Student: What is the starting design, and how does it sit on its target?

The target, a cyclophilin TM1367-like domain-containing protein from Thermoplasmata: MDILCDVDGGISLKIRVREDATPTTEALLSALPFEGCASRWGDEVYFGAPFHTLLEEDARADMDVGEVAYWPDGDALALFFGKTPASIDDRPRAYSKCNVVGRMVSDPTILGAVRPGTRIRLSRL

The starting minibinder: QKRPEPRVKLYDENGEEIDALPMLYAAQEYYEDQGVELDENEPLEITVSPELIEEILEWHREKNR

The predicted pose of the binder on its target:
Amino acid sequence: MDILCDVDGGISLKIRVREDATPTTEALLSALPFEGCASRWGDEVYFGAPFHTLLEEDARADMDVGEVAYWPDGDALALFFGKTPASIDDRPRAYSKCNVVGRMVSDPTILGAVRPGTRIRLSRL
Amino acid sequence: QKRPEPRVKLYDENGEEIDALPMLYAAQEYYEDQGVELDENEPLEITVSPELIEEILEWHREKNR
């Protein structure tokens, strides 16, 4: 299932939710539509989620470019598009373990233009 | 299960607040590991140089390898 990510300033991305349902993907889909305000941490954009789920058995901090994950420590969704201050190589790395919910099927490098405070809206396609 | 509010406040050398939540948690853990007692009612205010920021982040990266 694909969902729409609209970022103020004319940026729009598709996110493909992972096929194998998890408590986090179910919470995400049940909460749509919602919006938040962007924060930046290197090549990561995150924003508040209106749900909370526990760390899942496949939670990890090491990410691939384009992955979207829920970060329980911050109750946030995170969009990874490159190195973060936690990275140990050129790959994205979250501050702490996240539940992966999907990946951006649009080019995620456009997120480099997102500034803190920018509104982000998730909705069903 | 949201993590409690950070018990540190960080400022750069220009006096600008650093408010990225991951950075605040990294600094909090760094000082707790050194035995600094942190108080929820009076967050520790720290001015951080670029060098200290990198030291904190490198410590975090190594701790979580």

Tutor: All structures and binding effects here are computed, not measured. The binder's first helix lies against target W41, Y46, W71 and Y95. Its second helix meets Y95 and the target loop from P85 to I88. Its N-terminus reaches target H52, L54, D73 and D75, and its C-terminal tail reaches R93.

Student: Would Q1K tighten or loosen the grip on the target?

Tutor: Neither, the predictions suggest. In the N-terminal loop, Q1 hydrogen-bonds through its backbone to target H52 and rests against L54. Lysine only grazes H52, so those contacts probably contribute little. The starting sequence remains our working design.

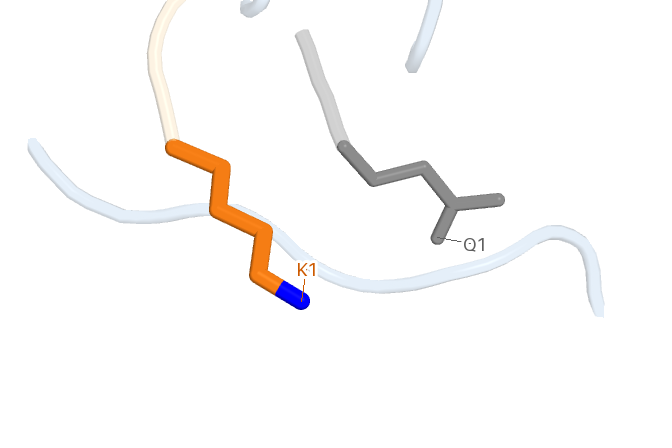
Q1K, with the old binder laid onto the new pose, the old side chain gray and the new orange; target residues, blue in close-ups, are too distant to appear here. Here and below, any dashes link polar atoms that lie close in one sampled model; the discussion ignores those that don't recur across predictions.

Student: What happens to binding if we go with P22Y?

Tutor: Predicted binding gets weaker. P22, in the first helix, nestles among target W41, Y46, W71 and Y95. With tyrosine, the binder has no reliable placement. That aromatic cluster probably suits a compact ring and lacks room for a larger one.

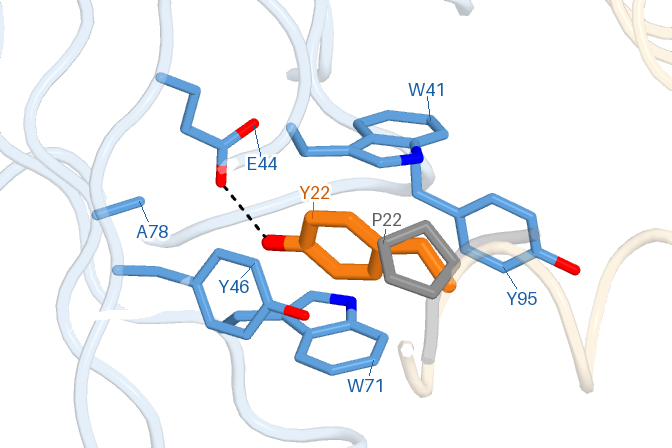
P22Y beside target W41, E44, Y46, W71, A78 and Y95.

Student: Does the Y25E variant retain, exceed or fall short of the working design's binding?

Tutor: It is predicted to fall far short. Y25, a turn further along that helix, leans on target Y95, and the variant's pose is uncertain. Replacing an aromatic ring with a charge likely sacrifices a useful nonpolar contact.

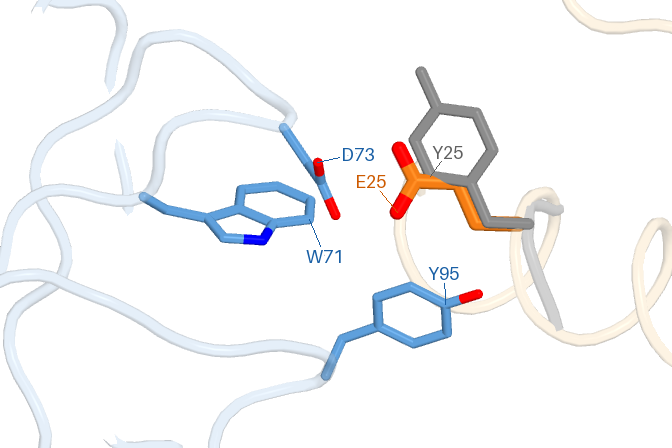
Y25E laid onto the earlier design's pose, with target W71, D73 and Y95.

Student: What's your verdict on A26R: a help, a hindrance or neither?

Tutor: A major hindrance, as modelled. A26, in the first helix, just brushes target Y95. Arginine leaves no trustworthy pose, perhaps because a long, charged side chain cannot fit against this aromatic surface.

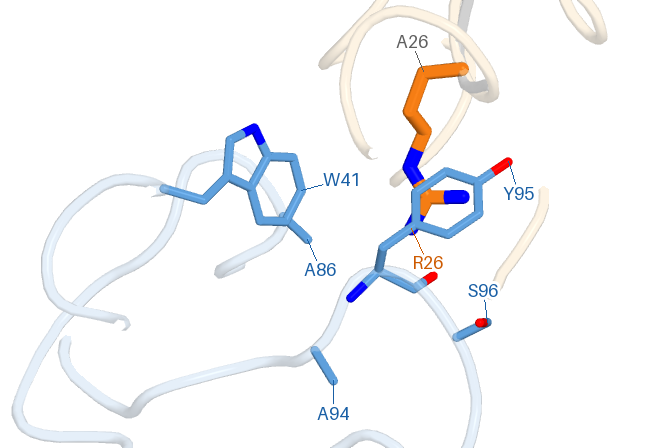
A26R laid onto the earlier design's pose, with target W41, A86, A94, Y95 and S96.

Student: Would the R65K variant bind better or worse than the working design?

Tutor: Neither; it is expected to bind about the same. The C-terminal R65 skims target I88 and R93, and lysine skims only R93. Binder R3 gains a backbone hydrogen bond to target D73, without evident benefit. We keep arginine.

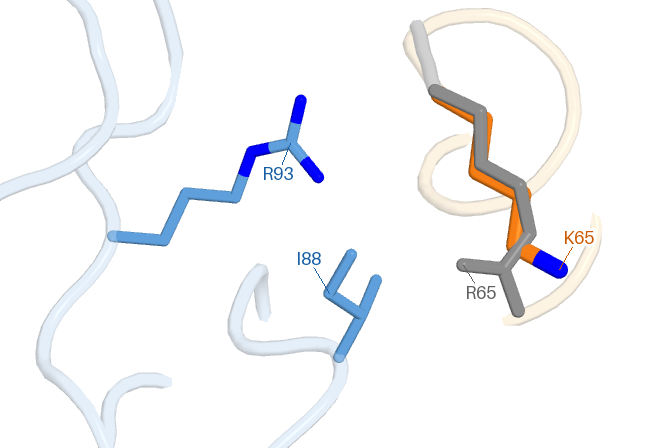
R65K near target I88 and R93.

Student: Would Y25V tighten the grip or loosen it?

Tutor: Loosen it greatly, by prediction. The tyrosine that meets target Y95 is gone, and no dependable pose emerges. Since valine and glutamate both fare badly, being nonpolar seems insufficient here; the ring's reach and flat face probably matter.

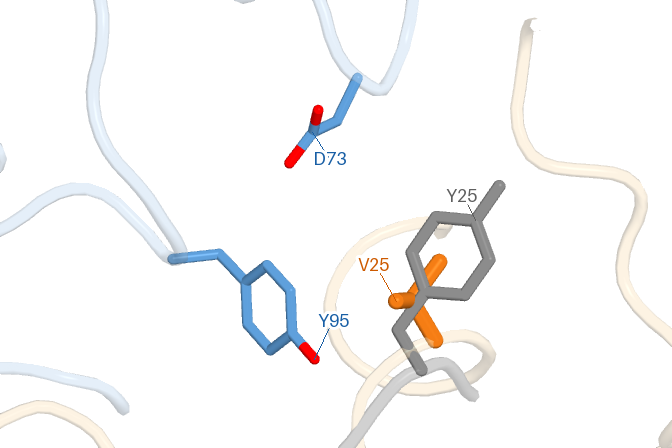
Y25V with target D73 and Y95.

Student: What happens to binding with R61H?

Tutor: It gets much weaker in the predictions. R61, in the second helix, hydrogen-bonds to the backbone of target P85 and lies along A86 and I88. The histidine variant cannot be placed reliably. Its shorter side chain likely cannot reproduce that bond and those contacts.

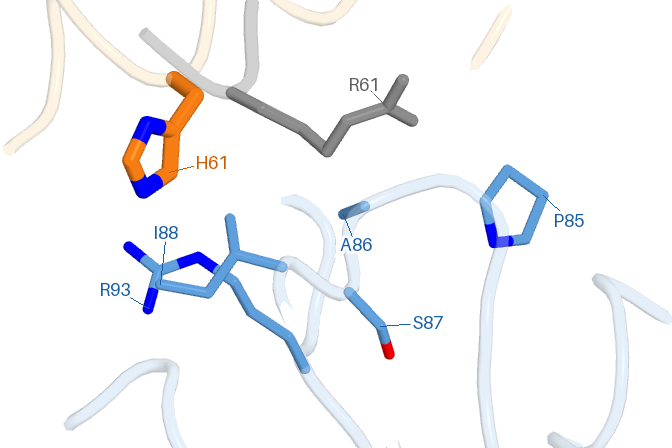
R61H beside target P85, A86, S87, I88 and R93.

Student: Does L57I retain, exceed or fall short of the working design's binding?

Tutor: Its computed binding falls short. L57, also in the second helix, sits against target P85, while isoleucine leaves the pose in doubt. The two are equal in size, so branching next to the backbone may spoil the fit or strain the helix.

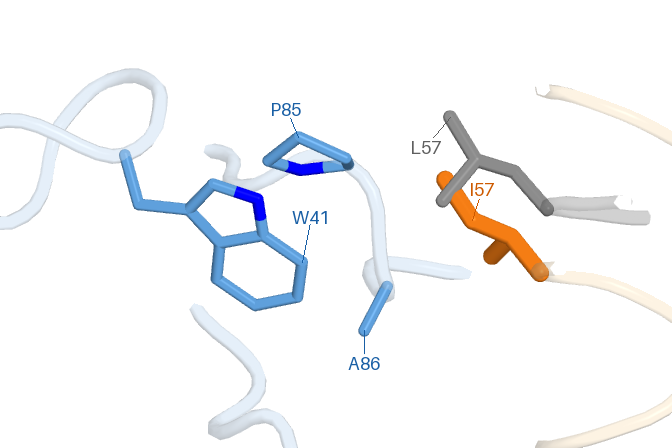
L57I with target W41, P85 and A86.

Student: Is R61M a help, a hindrance or neither?

Tutor: A predicted hindrance, though milder than histidine, and again without a settled pose. Methionine might mimic arginine's nonpolar stem along target A86 and I88, but it cannot donate a hydrogen bond to the P85 backbone. This loop seems to need both length and a polar tip.

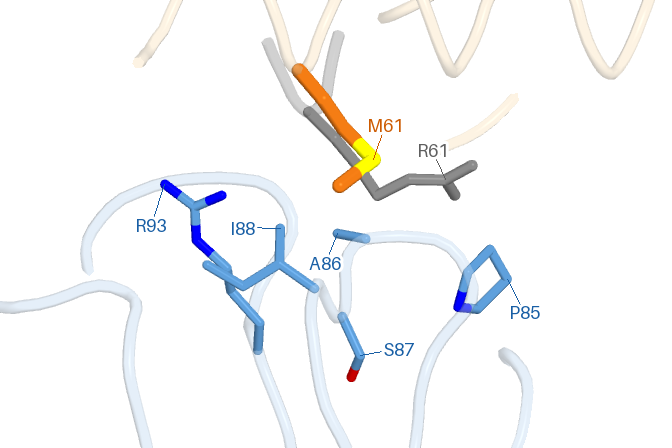
R61M beside target P85, A86, S87, I88 and R93.

Student: Would the A26V variant bind better or worse?

Tutor: Better, according to the predictions. Where alanine hardly reaches target Y95, valine presses against it. Binder E29 also settles against Y95, and R61 adds a hydrogen bond to the target's S87 backbone, though H60 loses its bond to the Y95 backbone. A modest nonpolar enlargement apparently fills space that arginine cannot use. A26V enters the working design.

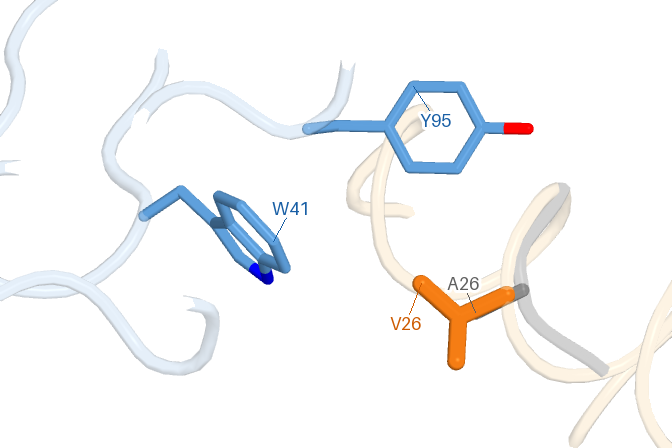
A26V with target W41 and Y95.

Student: Would R65I tighten or loosen the grip?

Tutor: Tighten it, as computed. In the working design, R65 rests on target I88; isoleucine instead tucks against target A61, R93, Y95 and S96. Binder H60 regains its bond to the Y95 backbone, and the backbone hydrogen bond to target R93 passes from binder N64 to R61. Beside positively charged R93, a nonpolar residue plausibly settles more easily than arginine or lysine. We carry R65I forward.

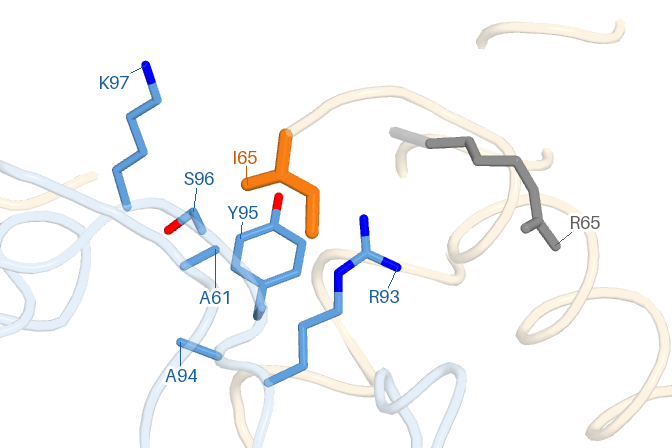
R65I, with the old binder laid onto the new pose, near target A61, R93, A94, Y95, S96 and K97.

Student: What happens if we go with L52E?

Tutor: Predicted binding improves, so the edit stays. Neither leucine nor glutamate at this second-helix position makes lasting contact with the target. Binder K2 newly meets target G74, but the contacts don't really explain the gain.

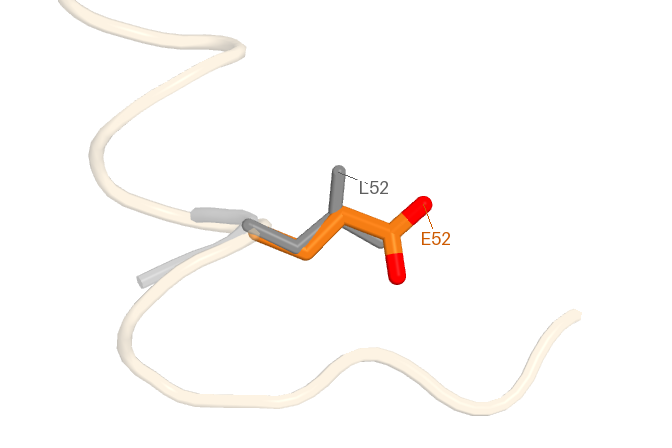
L52E, with no target residue near enough to draw.

Student: Does L21I retain, exceed or fall short of the working design's binding?

Tutor: It falls far short in the predictions. L21, in the first helix, rests on target W71 and hydrogen-bonds through its backbone to Y46. Isoleucine keeps the bond but loses the W71 contact. Binder K2 also leaves target G74, and R3 trades its backbone bond with target D73 for a salt bridge. Leucine's shape seems to be what reaches the tryptophan.

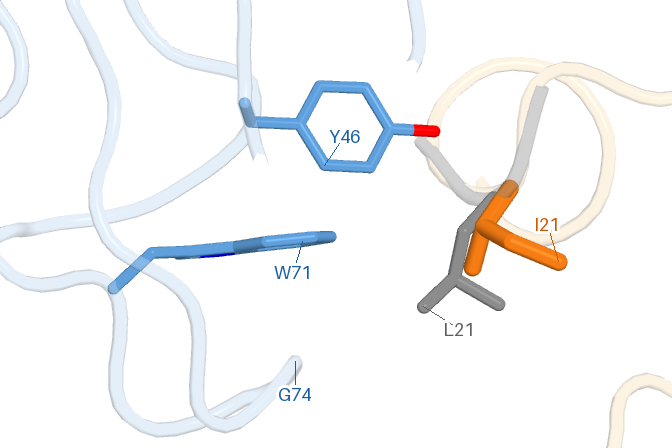
L21I with target Y46, W71 and G74.

Student: And your verdict on E29D?

Tutor: A help to modelled binding. E29, in the first helix, both touches and hydrogen-bonds to target Y95. Aspartate keeps just the hydrogen bond, while binder V26 now reaches target W41. The shorter side chain may let the helix sit closer. E29D joins the working design.

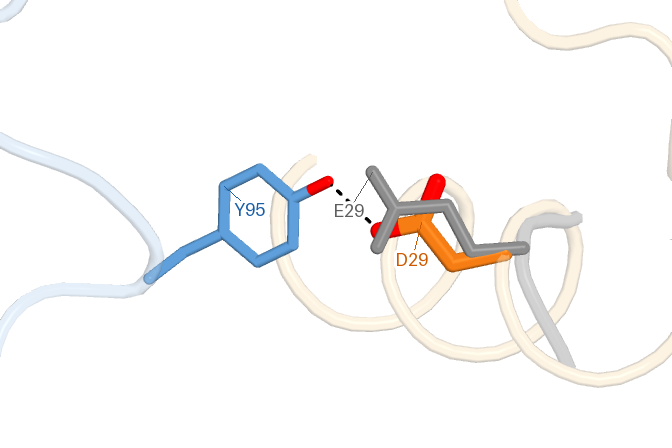
E29D with target Y95.

Student: Would the K63Q variant bind better or worse?

Tutor: About the same, by prediction. In the tail, both residues hydrogen-bond to target R93 through their own backbone, which probably explains the tolerance. Binder A20 loses contact with target W41 at no clear cost. We keep lysine.

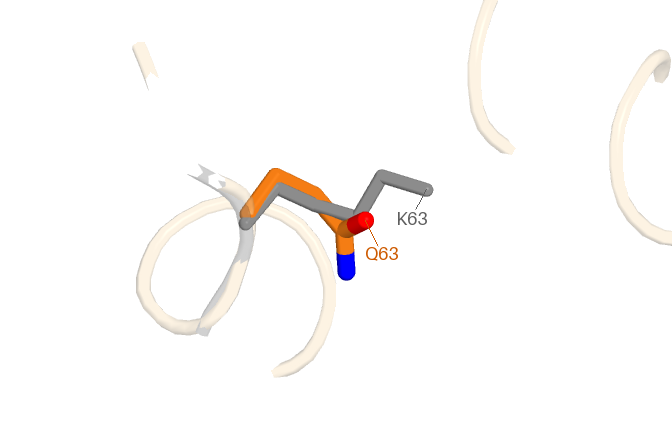
K63Q, with no target residue close enough to show.

Student: Would L21F tighten or loosen the grip?

Tutor: It is expected to loosen it sharply. Leucine meets target W71 and Y46, whereas phenylalanine yields no credible pose. Taken with isoleucine, this suggests a site selective for shape, where another nonpolar residue won't necessarily do.

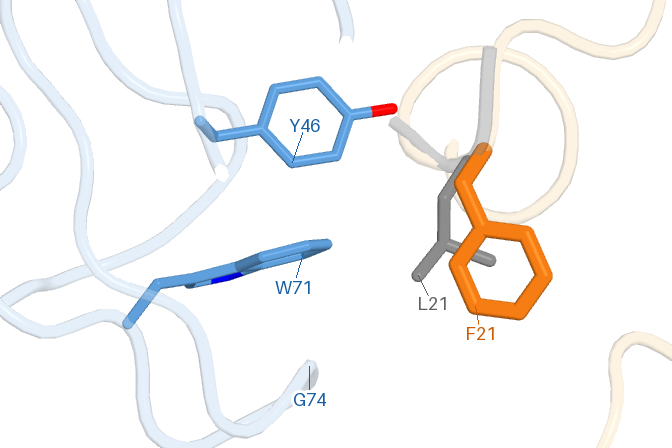
L21F with target Y46, W71 and G74.

Student: Which design comes out best overall?

Tutor: The one carrying A26V/E29D/L52E/R65I. It is predicted to bind far better than the start, with a confidently modelled interface.

Its sequence: QKRPEPRVKLYDENGEEIDALPMLYVAQDYYEDQGVELDENEPLEITVSPEEIEEILEWHREKNI

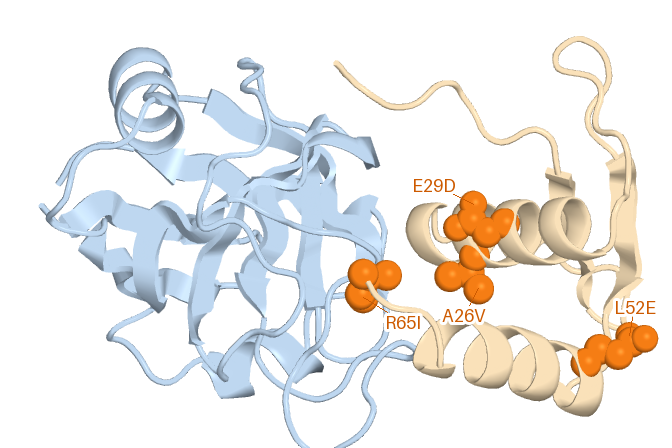
The final complex, with the target pale blue, the binder pale orange and side chains that differ from the start as orange spheres.

Student: So what does this target want from a binder?

Tutor: The predictions favor a close fit to the target's aromatic cluster of W41, Y46, W71 and Y95. On the binder, that means leucine at 21, compact proline at 22, tyrosine's ring at 25, a small nonpolar valine at 26, and a short hydrogen-bonding aspartate at 29.

Against the target's P85 to I88 loop, they favor leucine at binder position 57 and arginine at 61, which bonds to the loop's backbone. Near target R93, they prefer isoleucine at 65 to a positive charge. Glutamate at 52 is favored for unclear reasons, while positions 1 and 63 tolerate the polar swaps tried.

They argue against bulky replacements at 21, 22 or 26, isoleucine in place of leucine at 21 or 57, and giving up either the ring at 25 or the arginine at 61.